# A nanobody against a bacterial nucleotidyltransferase domain

A tryptophan on a helix is the landmark of this site on a bacterial nucleotidyltransferase domain-containing protein. Leucines and charged residues share its helix, and strands and loops lie alongside. Every structure and binding outcome here comes from computation, with nothing measured in a laboratory.

Target sequence: MKTQPTKAQQTNPGPGPADISPEEMEVYRASARRRRMVRLQEVEARYHRAWETARRAAALLKEKYGIRQVWVFGSLVRRERFHSRSDIDLAVPALDDKVWLRAVRDLLDLDPEFSIDLVELEHGSPSLRATVYEEGEEL

Starting nanobody (VHH): QVQLQESGGGLVQAGGSLRLSCVASGRINPDMPMVWFRQAPGKERKFVAAIFKSAVDYAESVKGRFTISRDNAKNTVHLQMNSLKPEDTAVYYCHSFGRNSAGNYWGKGTQVTVSS

Modelled complex:
């Protein structure tokens, strides 16, 4: 290290005067880079857990309620849109009211980390159906 | 948009009854289920009862003791809790979400304490 400040000047959170050494600025930048990388890794891990939970949800719907088709759509199939607060979006064919209520109840209990949105294709908007058919993944 | 407010909690002796209410402010349509959850200290949130149109469902632990009902004119859902047990002690939350629509709505909860 060729230069090091021996008398610390106040370090301001905003634009600093010339009192901040290049070494102090690089420590700040390196720390910021590390924090960004940790956040990205946490989102990536959450993404994989979300997919695991989506597959469990589909299995439950098929086994318990005989639902033959389950699609995942939304941020799980558009990875670039998945973030730390993203939910799981599932689509199914229309269900009778009692089956739907029981399915939603079971999905609410499935995994406390994720909110699962269950939509029925026949009751959705044309744009929702297009999104599911064009971008969705059948489980 | 939709705000949910629970009321009717309190302290009651085992074997007693309480009636919880959940009032919705804003527009509630009949395609939104109304659900009660509860969370005991140190435990995960658990389903209690739900109502959607004429369909109702109950957790096995409350069947025969609790009754959920809906008054659409007042945008209110009730949970009649009879034969209360100490195990029913929890914060009770009202929850609603749209069928095929965005939005999840939670109330702030109401404490129910059942003493032996």
């Amino acid at each position: 290290m060729k230069t090091q400040p021996t008398k610390a000047q106040q370090t301001n959170p905003g634009p600093g005067p010339a009192d901040i050494s290049p070494e102090e600025m690089e420590v700040y930048r390196a720390s910021a880079r590390r924090r960004r990388m940790v956040r990205l890794q946490e989102v990536e891990a959450r993404y994989h857990r979300a997919w695991e939970t989506a597959r469990r949800a589909a299995a439950l719907l098929k086994e318990k309620y005989g639902i033959r088709q389950v699609w995942v759509f939304g941020s799980l199939v558009r990875r670039e849109r998945f973030h730390s607060r993203s939910d799981i979006d599932l689509a199914v064919p229309a269900l009778d009211d009692k089956v739907w209520l029981r399915a939603v109840r079971d999905l609410l209990d499935l995994d406390p980390e994720f909110s699962i949105d269950l939509v029925e294709l026949e009751h959705g908007s044309p744009s929702l159906r297009a999104t599911v058919y064009e971008e969705g993944e059948e489980l | 948009q939709v705000q949910l407010q629970e009321s009717g909690g309190g302290l009651v002796q085992a074997g007693g009854s309480l009636r919880l209410s959940c009032v919705a402010s804003g527009r509630i349509n009949p395609d939104m289920p109304m659900v009660w959850f509860r969370q005991a200290p140190g435990k995960e949130r658990k389903f209690v009862a739900a109502i959607f149109k004429s369909a109702v469902d109950y957790a096995e632990s409350v069947k025969g003791r609790f009754t959920i009902s809906r008054d659409n004119a007042k945008n209110t859902v009730h949970l009649q809790m009879n034969s209360l047990k100490p195990e029913d002690t929890a914060v009770y939350y009202c929850h609603s979400f749209g069928r095929n629509s965005a939005g999840n709505y939670w109330g702030k909860g109401t404490q129910v304490t059942v003493s032996s």

Numbering is sequential along each chain, without an antibody scheme. Substitutions are always in the binder, and each variant is compared with the template, the best design so far.

## The helix face and its acidic edge

Binder R99, in CDR3, forms salt bridges with target D97 and E120, hydrogen bonds to the L95 backbone and rests on W100. Does R to K at position 99 improve predicted recognition of the target?

Result: No, predicted recognition worsens. The variant cannot be placed on the target with confidence, so there are no reliable contacts to explain the loss. Keeping the charge is not enough in this setting, and the template stays.

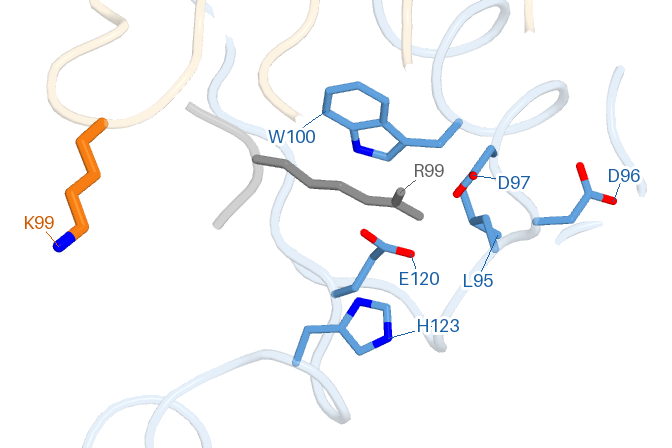
R to K at 99, overlaid on the earlier pose near target L95, D97, W100 and E120, with the old side chain gray, the new one orange and target residues blue. Throughout, dashed lines are the polar contacts of just the one model drawn; the discussion ignores those that don't recur across predictions.

Binder A55, in CDR2, lies against target K98. Would you expect A to N at position 55 to push affinity up or down?

Result: Up, by prediction, and this becomes the template. N55 only brushes target D97, K98 and L101, while binder K53 settles against D97 and binder F97 loses target L108. A polar amide may suit this charged rim, though the contacts offer no clear cause.

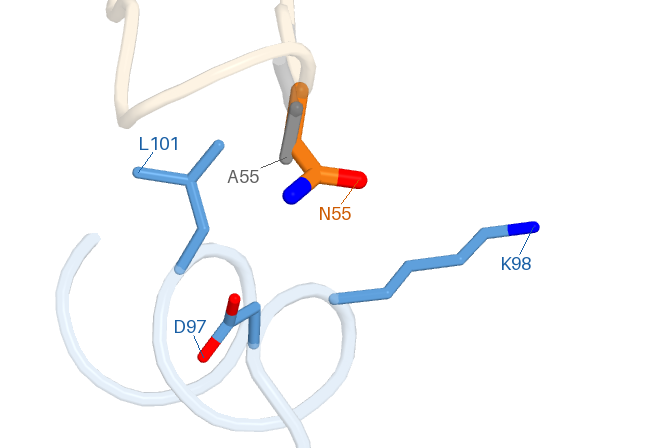
A to N at 55, with target D97, K98 and L101.

Binder P33, in CDR1, now only grazes target W100. Does P to A at position 33 enhance modelled binding?

Result: Yes, by a large margin, and the substitution is carried forward. A33 sits against target W100 and binder F97 regains target L108, although binder K53 loses its close fit with D97. Removing the rigid proline ring probably lets the binder seat better around the tryptophan.

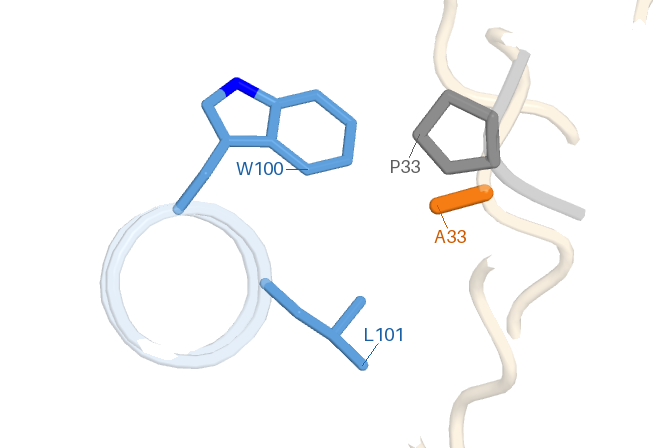
P to A at 33, with target W100 and L101.

Binder F52, in CDR2, covers target D97, W100 and L101, and binder G98, in CDR3, skims W100. With F to H at position 52 and G to D at position 98, how would the binder fare?

Result: Likely worse than the template, which stays. H52 keeps the same neighbors, and D98 skims target W100 and L118. CDR3 gains contact with target D117, but binder N100 loses its bond to the E120 backbone. Added polarity beside hydrophobic residues may be costly, though neither substitution is isolated.

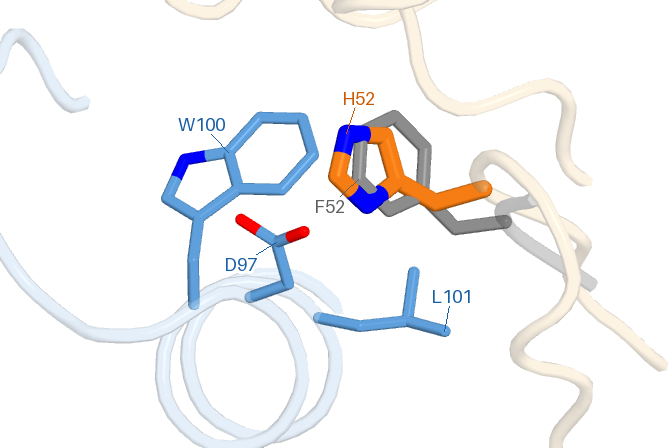
F to H at 52, with target D97, W100 and L101.

Binder R99 still links target L95, D97, W100 and E120. Is it true that R to Y at position 99 leaves predicted binding unaffected?

Result: No, predicted binding drops, and the template is kept. Y99 makes only glancing contact with target D117, and binder N100 loses its bond to the E120 backbone. A neutral ring cannot form the salt bridges, which plausibly explains the loss.

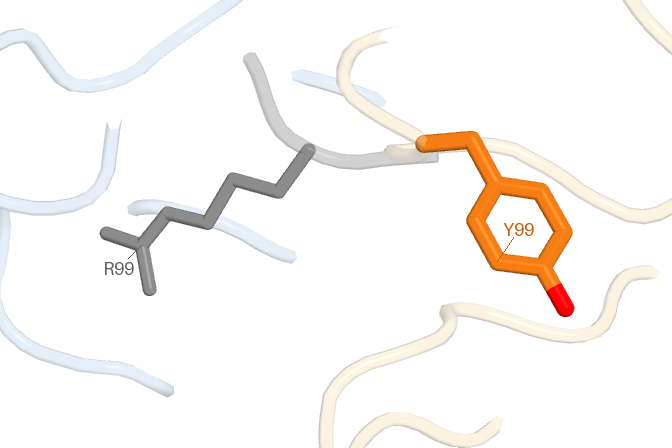
R to Y at 99, with the earlier binder overlaid on the new pose and no target residue near enough to draw.

## CDR3 along the target's strands

Next to R99 and its salt bridges, binder N100 hydrogen bonds to target E120 and H123. Up, down or flat: what do R to K at position 99 and N to Y at position 100 together do to predicted binding?

Result: Up, sharply, giving a new template. K99 keeps the arginine's contacts and adds a backbone-to-backbone hydrogen bond with target E120. Y100 lies against E120 and H123, while binder A102 and G103 reach target F73 and D117. The loop appears to fit the strands more closely. Lysine alone fared worse in the starting design, but tyrosine is never tried alone, so the credit goes to the pair.

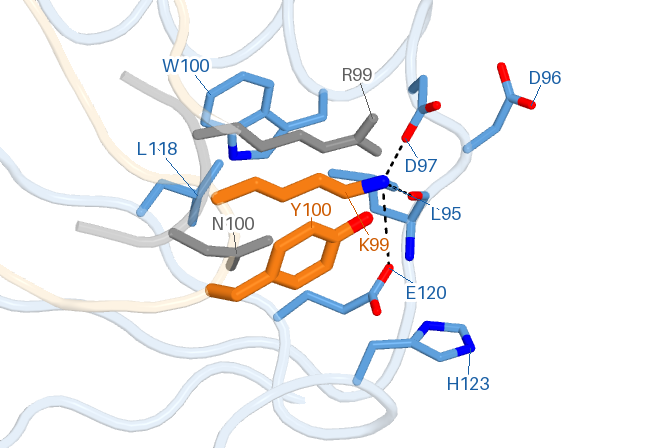
R to K at 99 and N to Y at 100, with target L95, D97, W100, E120 and H123.

Binder D57, in CDR2, forms a salt bridge with target R105, and binder F97, in CDR3, rests on target W100, V104 and L108. Do D to A at position 57 and F to R at position 97 improve predicted recognition?

Result: No, it is about the same, and neither is adopted. A57 contacts target L101, while the salt bridge and binder Y58's backbone bond to R105 disappear. R97 leaves W100 but keeps V104 and L108, bonds to the I116 backbone and pairs with D117. Gains and losses may cancel.

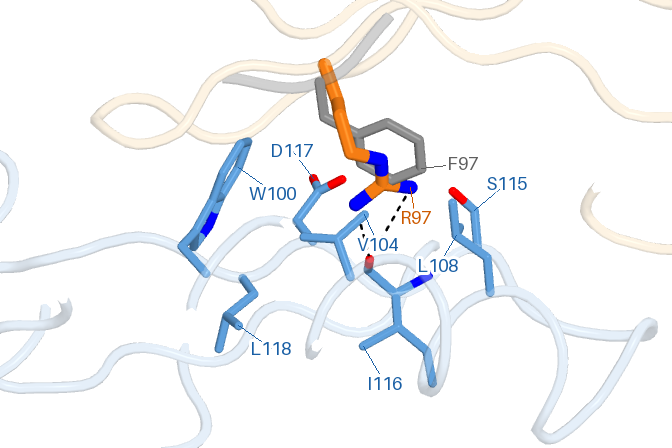
F to R at 97, with target W100, V104, L108, I116 and D117.

Binder F97 therefore still covers target W100, V104 and L108. Does F to R at position 97, by itself, move predicted affinity up or down?

Result: Neither direction, it seems, so the template stands. R97 retains those neighbors and bonds to the target I116 backbone, while binder N104 loses its bond to target D87. Arginine's long hydrocarbon stem can probably stand in for the ring. Comparison with the previous variant also suggests that binder D57 is dispensable, at least alongside R97.

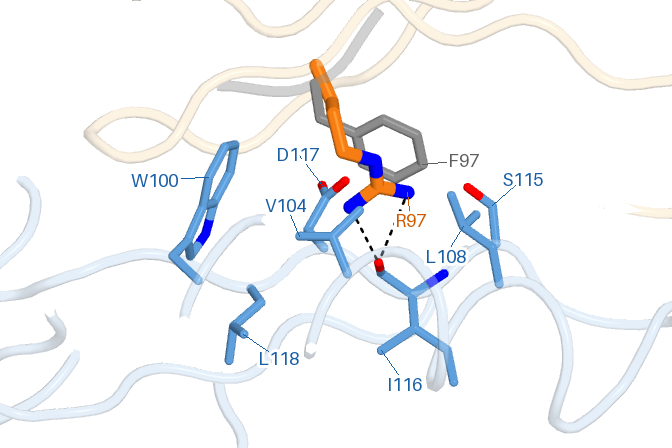
F to R at 97 alone, with target W100, V104, L108 and I116.

Binder G98 lightly touches target W100, L118 and V119, and binder Y100 leans on E120 and H123. Do G to S at position 98 and Y to F at position 100 enhance computed binding?

Result: No, they reduce it, and both are dropped. The contacts are unchanged and do not explain why. Glycine's backbone freedom or tyrosine's hydroxyl could matter, but this variant cannot separate them.

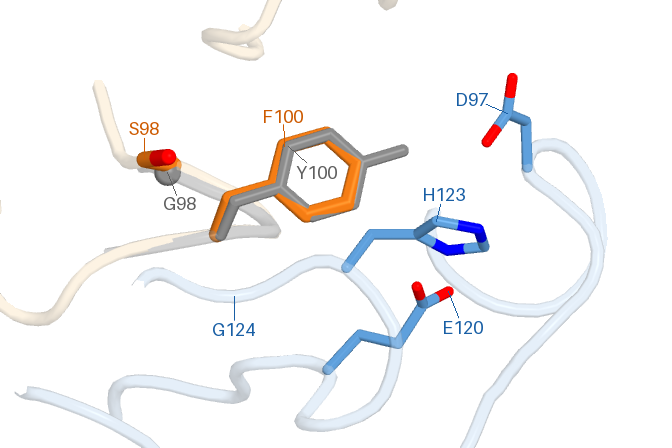
Y to F at 100 and G to S at 98, with target D97, E120, H123 and G124.

Binder H95, in CDR3, touches target L108, which binder F97 also contacts along with W100 and V104. How would a binder with H to N at position 95 and F to Y at position 97 fare?

Result: Likely on par with the template, which remains. Both residues keep their neighbors, and Y97 adds hydrogen bonds to the backbone of target I116 and L118. Elsewhere, backbone bonds from binder Y58 to target R105 and from binder K99 to target E120 vanish, perhaps offsetting the gain.

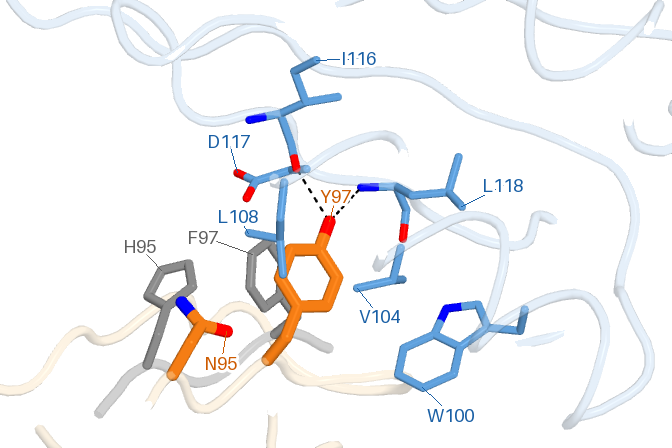
F to Y at 97 and H to N at 95, with target W100, V104, L108, I116 and L118.

Binder S101, in CDR3, just reaches target V119. Is it true that S to A at position 101 leaves modelled binding unaffected?

Result: Yes, essentially, and the template is unchanged. A101 makes the same faint contact, suggesting that the serine hydroxyl contributes little.

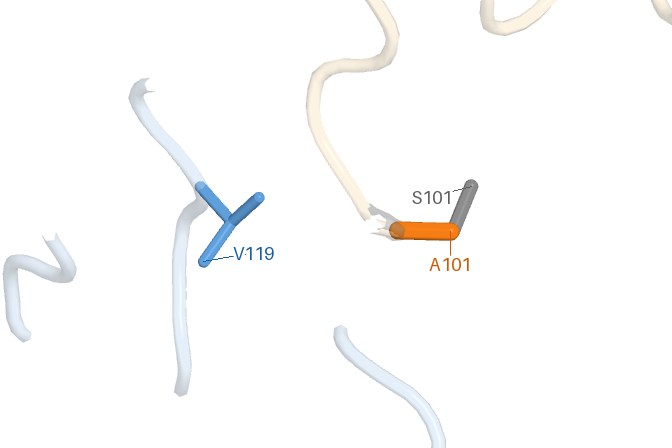
S to A at 101, with target V119.

Binder A102, in CDR3, sits against target F73. Up, down or flat: how does A to P at position 102 affect predicted binding?

Result: Flat, so alanine stays. P102 also meets F73. Either compact nonpolar residue seems to suit this ring, and the loop apparently accommodates proline here.

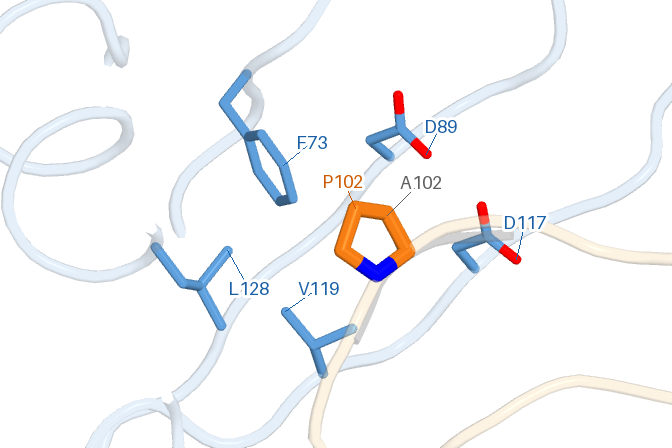
A to P at 102, with target F73, D117 and V119.

Binder F97 spans target W100, V104 and L108. Does F to H at position 97 improve predicted recognition?

Result: No, predicted recognition is unaffected, and the template holds. H97 keeps W100 and V104, trades L108 for D117 and bonds to the L118 backbone, while binder N104 loses its bond to target D87. Lying between a hydrophobic helix face and available strand backbone may let this position accept varied chemistry.

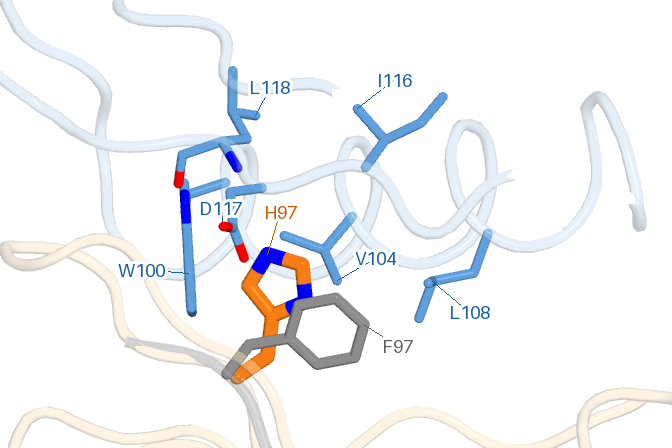
F to H at 97, with target W100, V104, L108, D117 and L118.

## Around the target's H123 loop and the binder's CDR2

Binder Y100 lies across target E120 and H123. Would you expect Y to P at position 100 to raise or lower affinity?

Result: The prediction falls steeply, and tyrosine is retained. P100 hardly reaches H123, binder K99 loses its bond to the target L95 backbone, and CDR2 contacts loosen. Proline probably both removes the broad contact surface and distorts the loop beside K99.

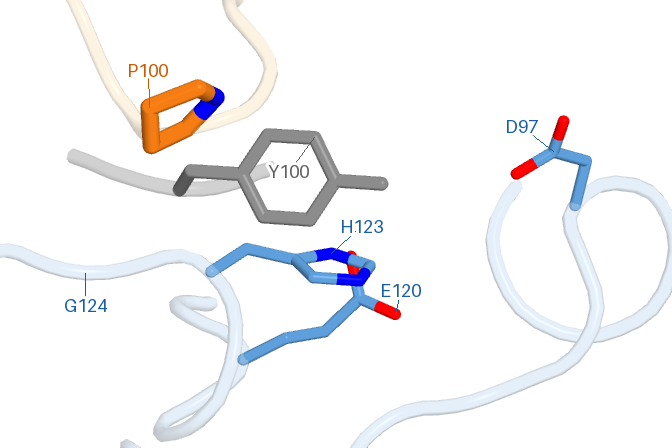
Y to P at 100, with target D97, E120, H123 and G124.

Binder D57 pairs with target R105, and binder Y100 contacts E120 and H123. Do D to Y at position 57 and Y to T at position 100 enhance predicted binding?

Result: No, they reduce it, and the template stays. Y57 rests against R105 without a salt bridge, and binder Y58 loses its backbone bond there. T100 touches H123 but not E120. Threonine may be too small, although either substitution could be responsible.

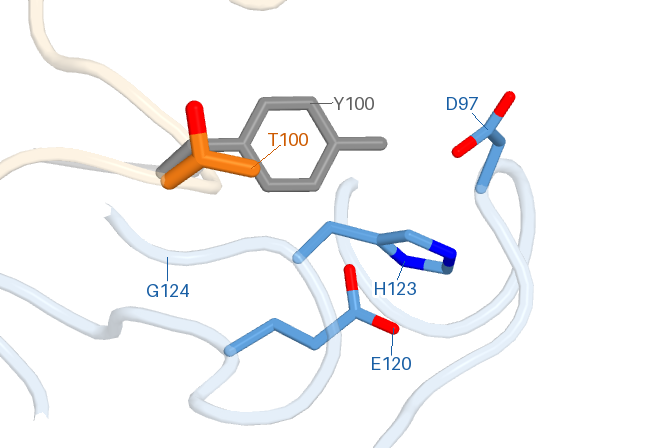
Y to T at 100, with target D97, E120, H123 and G124.

Binder F52 covers target D97, W100 and L101, while binder F97 covers W100, V104 and L108. With F to Y at position 52 and F to L at position 97, how would the binder fare?

Result: Likely level with the template, so neither is kept. Y52 preserves its contacts, and L97 holds W100 and V104 but misses L108. Binder R45 gains a bond to the target P112 backbone. Leucine apparently supplies enough nonpolar surface.

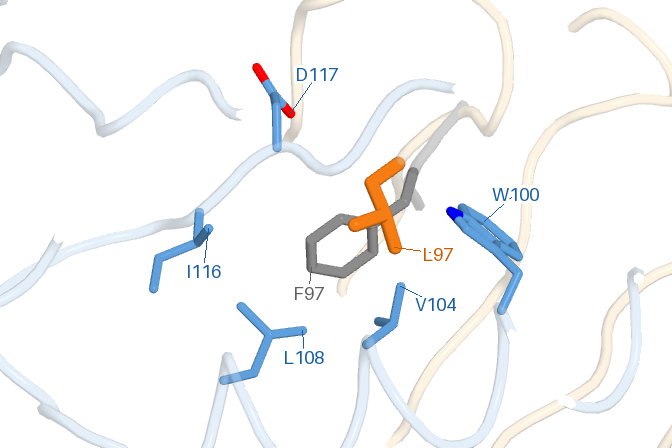
F to L at 97, with target W100, V104 and L108.

Binder F52 remains against target D97, W100 and L101. Is it true that F to Y at position 52 alone leaves predicted binding unaffected?

Result: Yes, essentially, and the template stands. Y52 has the same neighbors, while binder Y100 gains target G124 and binder K53 fits less closely against target D97. The shared ring probably does the work, with the hydroxyl merely tolerated.

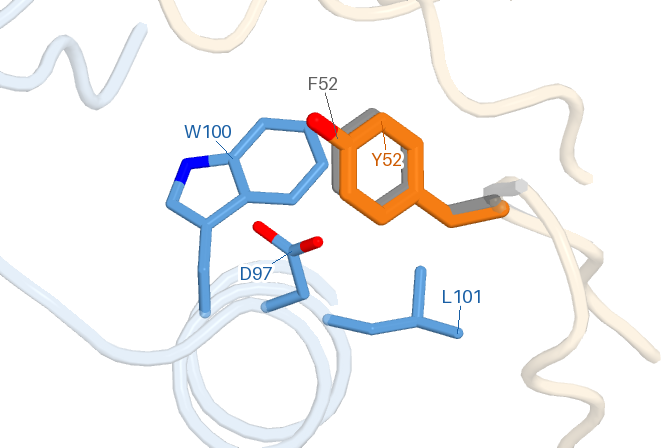
F to Y at 52, with target D97, W100 and L101.

## The whole interface

The best design carries P to A at 33, A to N at 55, R to K at 99 and N to Y at 100. It is predicted to bind far better than the starting nanobody, with a confidently modelled interface.

Best design: QVQLQESGGGLVQAGGSLRLSCVASGRINPDMAMVWFRQAPGKERKFVAAIFKSNVDYAESVKGRFTISRDNAKNTVHLQMNSLKPEDTAVYYCHSFGKYSAGNYWGKGTQVTVSS

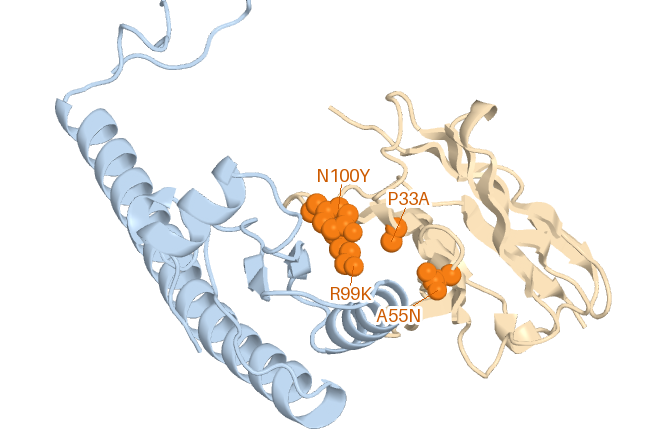
The final complex, with the target pale blue, the binder pale orange and side chains that differ from the start as orange spheres.

On the target's helix, the predictions favor close nonpolar cover of W100, L101, V104 and L108. That means alanine over proline at binder position 33, phenylalanine or tyrosine at 52, and a sizeable side chain at 97, where polar alternatives are tolerated without gain. At the rim near target K98, they prefer asparagine to alanine at binder position 55.

At target D97 and E120, they favor a positive charge at binder position 99, best as lysine paired with tyrosine at 100, whose ring lies against E120 and H123. Small residues serve at binder positions 101 and 102.

The predictions argue against tyrosine at binder position 99, lysine there without the neighboring tyrosine, and especially proline at 100. They also suggest caution about replacing binder G98, placing histidine at 52 or tyrosine at 57, and using phenylalanine or threonine at 100, though each of these appears only in a double substitution.